Mutating a nanobody against an Enterobacteriaceae ATPase

The nanobody covered a patch of strands and loops near the C-terminal end of the target sequence, an ATPase from Enterobacteriaceae or possibly one domain of it. All structures and binding outcomes described here were computed, and none was measured.

Target sequence: MHQSGSVSLCRSAISVLVATALYSPIALASTVEYGETVDGVGLEKDIQLVYGTANNTKINPGGEQHIKEFGVSSNTEINGGYQYIEMNGTAEYSVLNDGYQIVQMGGAVNQTTLNNGVLQVYGARLAP

Starting nanobody: QVQLVETGGGLVQPGGSLRLSCTASGFTFSNSFMNWVRQAPGKGLEWLSGIFPDGSNTYYADSVKGRFTISRDNAKNTLYLQMNSLQPDDTAVYFCAKNPDDDYVIVIGLEGIGYWGQGTQVTVSS

In silico complex, binder last:
């Protein structure tokens, strides 16, 4: 019931506490654990933490994918959100149509297609 | 002081190939992220490809991926674009472009470009 608006109609004191919890704009986070693989996840106003493998993720406005140490993403479509590649994380075959791909120091990016949006690569000139 | 001079444009038949060159001066070429951009008649700028200072990573727009290859020779201060399988829709002025140097971040795409060459015309016509 995150997006439908039907939650906004709760009216008791318990409902006020529940509505207050639901009213707080907390991004939902999920974790792809080491050794696990997920496929085809869509991200809208939620966060995917990738220690394992994420294939065919779609990052829409408000969504974030964080590729953690030794995590791998493949064939990610970035359509208005953020993909972060942290130290020793890897993103392969990403397509950036809008939004951001951000390669932090020590992150690796292979074969990104940039149609629109912003690709930022940190620390690239500091490596000998 | 930054100077970028493109050469190698011209008229080519559909399916043909051209290699563009860009000779750089006025800065340390091997420190800079370099780009190719085109502008077709009556159209806006289209970012095509970029390459890391050391040549280690390359980036492409979908419209040219698989047909165009960016490369650099840092000893000759020269950037290249090999263009294969050219079609009439590839007709454009092609620009060599340089990002500002930054110790912390490389910004890739049109928003990252700070310096432009004067362009070379490529015309694909039967």
């Amino acid at each position: 019931m995150h997006q439908s608006g039907s939650v906004s109609l709760c009216r008791s004191a318990i409902s006020v506490l529940v509505a207050t919890a639901l009213y707080s704009p907390i991004a939902l986070a999920s974790t792809v654990e080491y050794g696990e693989t997920v496929d085809g996840v869509g991200l809208e106003k939620d966060i995917q933490l990738v220690y394992g493998t994420a294939n065919n993720t779609k990052i829409n406005p408000g969504g974030e994918q964080h590729i953690k140490e030794f995590g791998v993403s493949s064939n990610t479509e970035i359509n208005g959100g953020y993909q972060y590649i942290e130290m020793n994380g890897t993103a392969e075959y990403s397509v950036l149509n809008d939004g951001y791909q951000i390669v932090q120091m020590g992150g690796a990016v292979n074969q990104t297609t940039l149609n629109n949006g912003v690709l930022q690569v940190y620390g690239a000139r500091l490596a000998p | 002081q930054v100077q970028l001079v493109e050469t190698g444009g011209g008229l080519v038949q559909p399916g043909g190939s051209l290699r563009l060159s860009c000779t750089a001066s006025g800065f340390t070429f091997s420190n800079s992220f370099m780009n190719w951009v085109r502008q077709a008649p009556g159209k806006g700028l289209e970012w095509l490809s970029g390459i890391f200072p050391d040549g280690s990573n390359t980036y492409y727009a979908d419209s040219v991926k698989g047909r165009f290859t960016i490369s650099r020779d840092n000893a000759k201060n020269t950037l290249y674009l090999q263009m294969n399988s050219l079609q009439p829709d590839d007709t454009a002025v092609y620009f060599c472009a340089k990002n500002p140097d930054d110790d912390y971040v490389i910004v890739i795409g049109l928003e990252g470009i700070g310096y432009w060459g004067q362009g070379t015309q490529v015309t694909v016509s039967s």

In the starting model, the binder's CDR3 loop ran alongside a target strand, with Y104, I106 and I108 making backbone-to-backbone hydrogen bonds to target G123, V121 and L119, respectively. In CDR2, F52 rested on target V121 and A124, and Y59 on target T112 and L119. From the framework, W47 lay against target L114, while Y60, D62 and K65 hydrogen bonded to target L114, N115 and T113. This design was the first reference, the running best on which mutations were made and against which they were judged.

Trial 1 combined D101Y and I108G in CDR3. D101 had grazed target R125, while the I108 side chain had nestled against target L114 and L119. The variant was a far poorer predicted binder and could not be placed reliably on the target. Glycine probably left the two leucines uncovered and loosened the loop, although D101Y may have contributed.

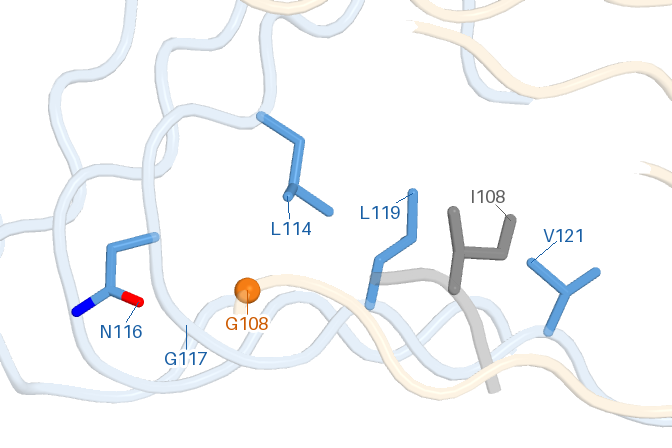
I108G overlaid on the reference pose near target L114 and L119, with the old side chain gray, the new residue orange and target residues blue. Only one of the repeated predictions is pictured each time, with dashes for its possible hydrogen bonds; the text follows the consensus of the predictions, so the two can differ.

Trial 2 paired N31R in CDR1 with V107P in CDR3. N31 had brushed target R125, and V107 had lightly touched target V118 and L119. This gave a much poorer predicted binder, with no dependable pose. Proline restricts the backbone and may have distorted the stretch between the hydrogen-bonded binder residues I106 and I108.

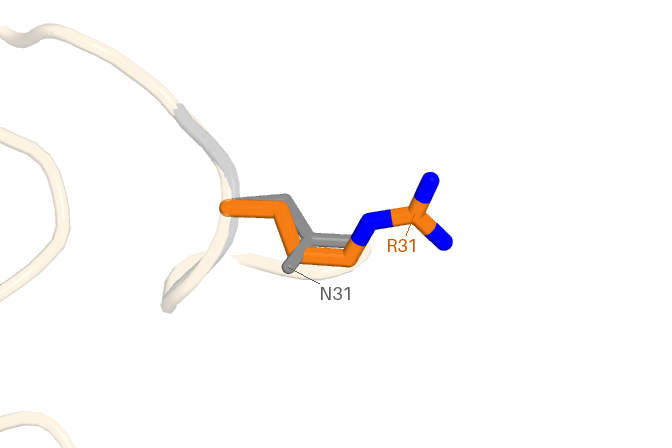
N31R overlaid on the reference pose, with no target residue close enough to draw.

Trial 3 introduced Y104P and I108V. Y104 had bonded through its backbone to target G123, and I108 had covered target L114 and L119. The result was a far poorer predicted binder whose contacts were uncertain. Proline lacks an amide hydrogen and valine has less reach than isoleucine, so either could have disturbed the pairing.

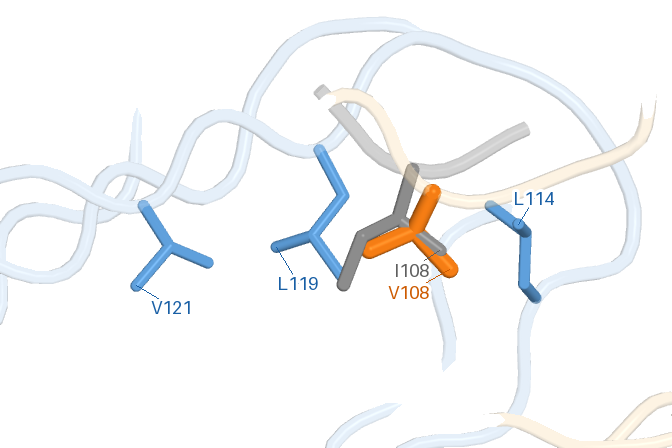
I108V beside target L114, L119 and V121.

Trial 4 made Y104N and G109S in CDR3. Y104 had held the backbone bond to target G123, and G109 had only skimmed target L114. The variant was a far better predicted binder and became the reference, carrying both mutations forward. N104 kept the bond and S109 settled against target V118, although binder Y59 lost its contact with target T112. A small polar residue may have suited the backbone shape at 104, and serine may have added useful packing, but their effects were not separated.

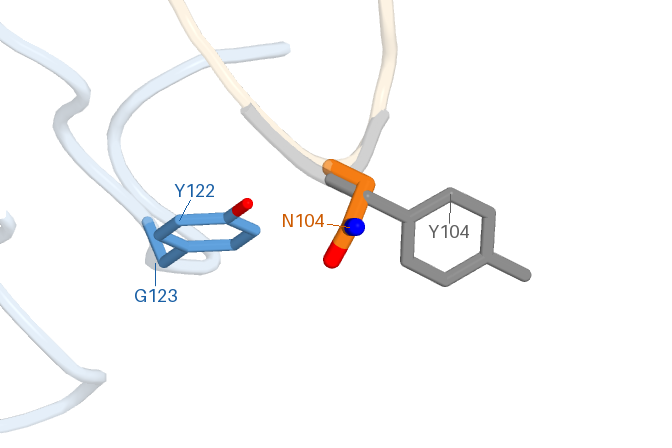
Y104N beside target Y122 and G123.

Trial 5 tested F52N in CDR2 with D103E in CDR3. F52 had leaned on target V121, while D103 had no lasting contact. A much poorer predicted binder resulted, without a trustworthy pose. Asparagine was probably a weak substitute for an aromatic ring over a nonpolar valine.

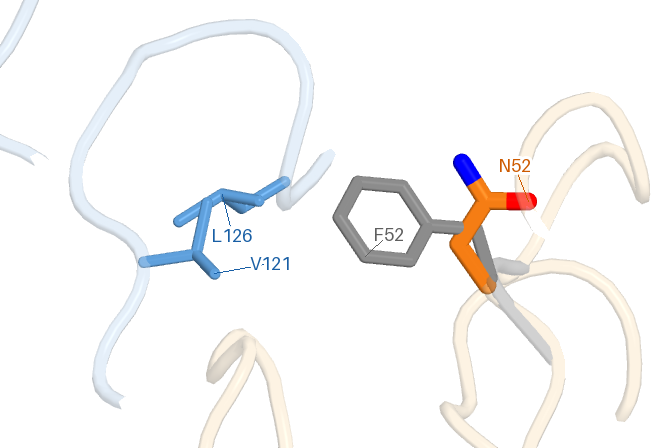
F52N overlaid on the reference pose near target V121 and L126.

Trial 6 changed two CDR3 neighbours, with V105E and I106V. V105 had sat against target Q120 and Y122, while I106 had bonded to the backbone of target V121 and touched target L126. The pair made a far poorer predicted binder, and its placement was unresolved. Partly burying a charge at 105 or trimming nonpolar surface at 106 could explain this.

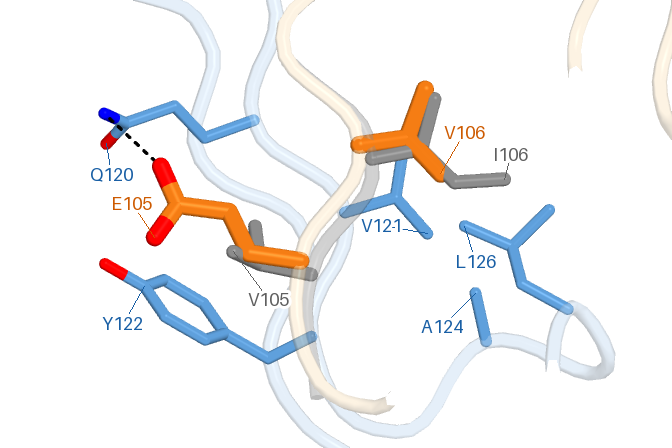
V105E and I106V among target Q120, V121, Y122 and L126.

Trial 7 brought in N31D and Y59D. N31 had just reached target L126, and Y59 had lain against target L119. This was a much poorer predicted binder, with no reliable contacts to inspect. The likelier cause was replacing a broad ring with a short, charged side chain beside a leucine.

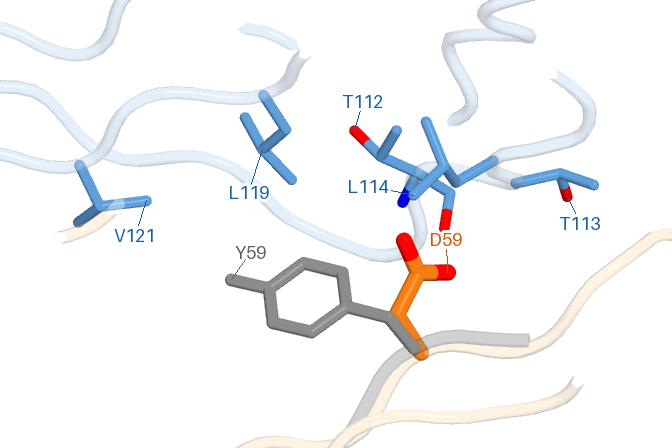
Y59D overlaid on the reference pose near target T112, L114 and L119.

Trial 8 combined D102S and V107K in CDR3. D102 had grazed target L126, and V107 had made glancing contact with target V118, L119 and Q120. The variant came out a far poorer predicted binder and lacked a convincing pose. Such faint original contacts did not explain so large a loss.

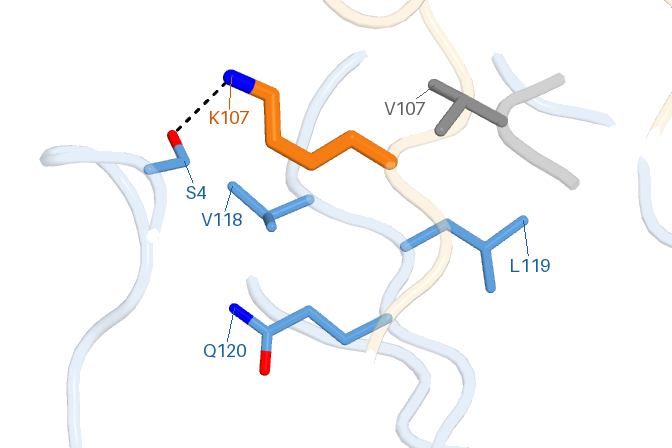
V107K near target S4, V118, L119 and Q120.

Trial 9 joined N57M in CDR2 to I108L. N57 had no persistent contact, whereas I108 had fitted against target L114 and L119. The design was a much poorer predicted binder, of uncertain orientation. Leucine matches isoleucine in size but branches farther from the backbone, so shape may have mattered at 108 as well as hydrophobicity.

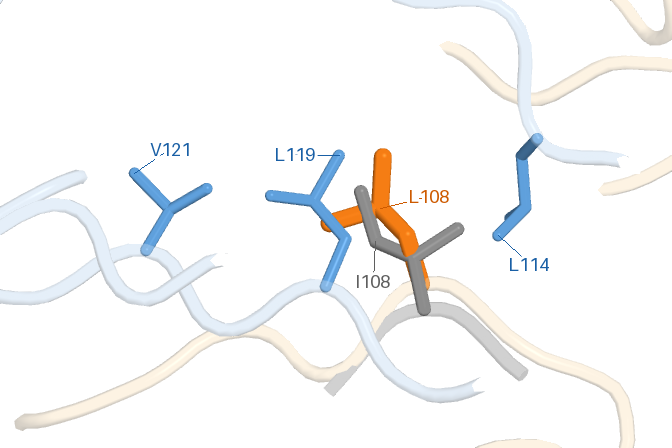
I108L beside target L114, L119 and V121.

Trial 10 made D103T and I106L. D103 had not steadily engaged the target, while I106 had paired with target V121 and rested on target L126. These mutations produced a far poorer predicted binder with no settled pose. Isoleucine favors an extended backbone more than leucine does, which may have helped it align with the target strand.

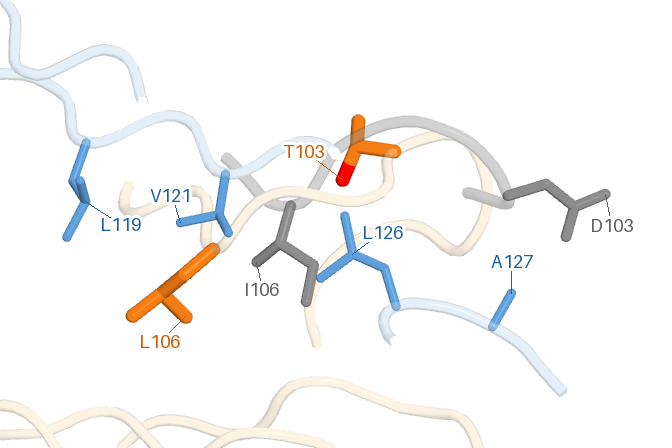
I106L and D103T overlaid on the reference pose near target L119, V121 and L126.

Trial 11 paired N104V with I108L. N104 had bonded to target G123, and I108 had contacted target L114 and L119. The outcome was a much poorer predicted binder that could not be positioned with confidence. Sharing I108L with trial 9 cast suspicion on the leucine, though it was never tested alone.

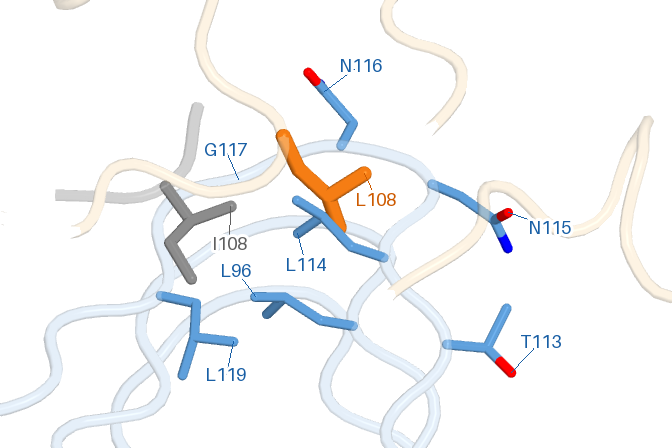
I108L overlaid on the reference pose near target L114, G117 and L119.

Trial 12 introduced N31L and S109H. N31 had skimmed target L126, and S109 had sat against target V118. This variant was a far poorer predicted binder, with an unresolved interface. Histidine may have been too bulky where serine had fitted, although an effect of N31L could not be excluded.

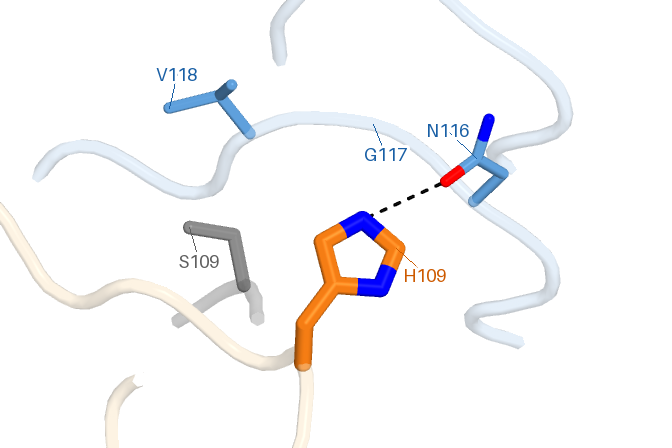
S109H beside target N116, G117 and V118.

Trial 13 tested N104I and V105W. N104 had supplied the bond to target G123, and V105 had touched target Q120 and Y122. Together they gave a much poorer predicted binder and no credible pose. Tryptophan could have crowded the strand, and isoleucine, which branches next to the backbone, may have been awkward at 104.

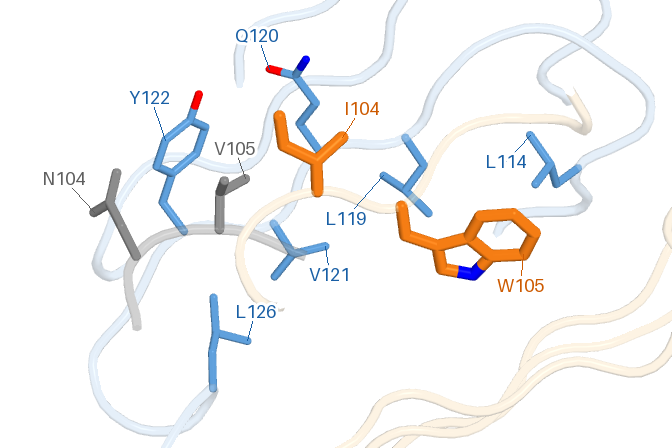
V105W and N104I overlaid on the reference pose near target Q120, V121 and Y122.

Trial 14 combined N31D with N104Y, which restored the starting tyrosine. N31 had brushed target L126, and N104 had bonded to target G123. The result was a far poorer predicted binder. D31 made no steady contact, while Y104 now bonded to the backbone of target V121 and leaned on target Y122. This suggested a shifted strand pairing. Tyrosine had bonded to target G123 in the starting design, however, so any such effect probably depended on binder D31 or S109.

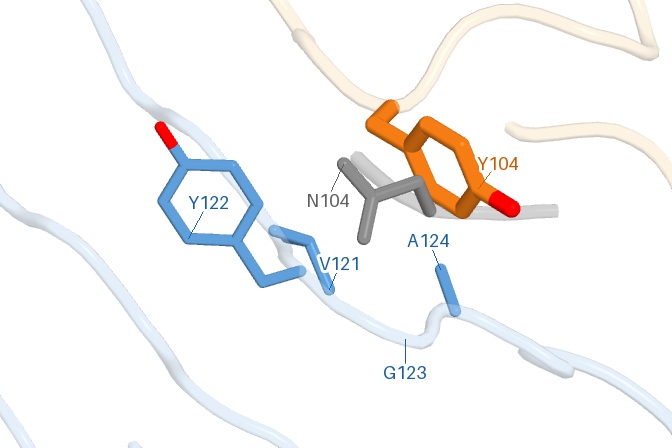
N104Y near target V121, Y122 and G123, with the reference binder overlaid on the new pose.

Trial 15 made N57E and N104D. N57 had no stable contact, and N104 had held the backbone bond to target G123. The variant was a better predicted binder and became the reference. D104 kept that bond, and E57 still had no steady partner, so their contacts did not explain the gain. Added negative charge might have complemented target R125 at a distance, but no salt bridge was seen.

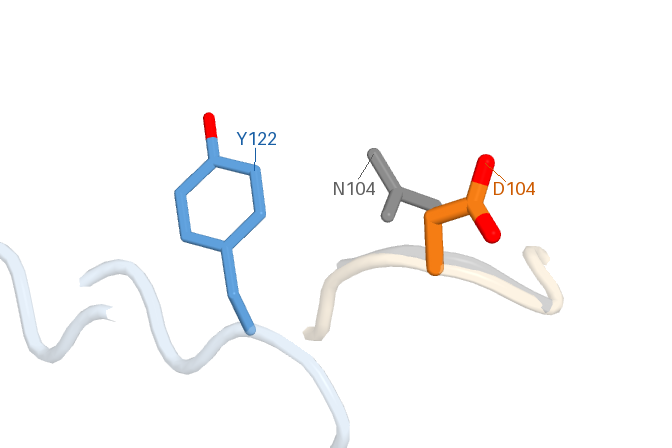
N104D beside target Y122.

The best design overall came from trial 15. It carried N57E, Y104D and G109S relative to the start and was a far better predicted binder than that design, with a confidently modelled interface.

Final nanobody: QVQLVETGGGLVQPGGSLRLSCTASGFTFSNSFMNWVRQAPGKGLEWLSGIFPDGSETYYADSVKGRFTISRDNAKNTLYLQMNSLQPDDTAVYFCAKNPDDDDVIVISLEGIGYWGQGTQVTVSS

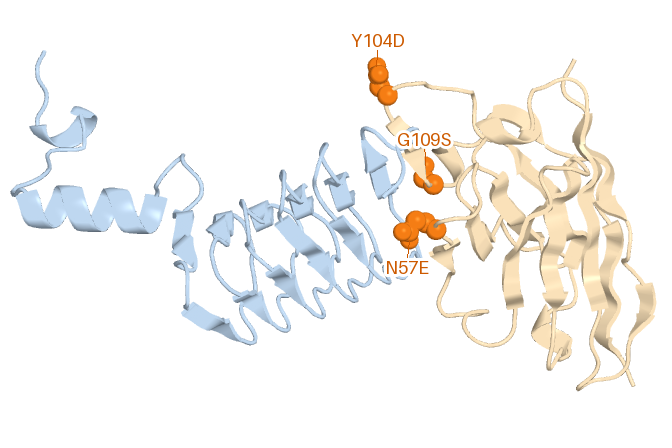
The whole final complex, with the target pale blue, the binder pale orange and side chains that differ from the start as orange spheres.

The predictions favored a binder whose CDR3 paired backbone to backbone with target G123, V121 and L119 through positions 104, 106 and 108. Along that stretch they favored nonpolar, beta-branched side chains: V105 against target Q120 and Y122, I106 against target A124, and I108 against target L114 and L119. Small polar residues suited its ends, with aspartate or asparagine at 104 and serine at 109 beside target V118. The preferred designs also kept aromatic F52 and Y59 over target V121 and L119, and the final design retained the untested framework contacts of W47, Y60, D62 and K65.

Because mutations came in pairs, the preferences at single positions remained inferences. With that limit, the predictions argued against proline or glycine within binder positions 104 to 108, bulky residues at 105 or 109, charge at 105 or 107, and short polar replacements for the CDR2 aromatics. Even conservative valine or leucine substitutions at 106 and 108 appeared only in far poorer predicted binders, leaving isoleucine the favored choice at both.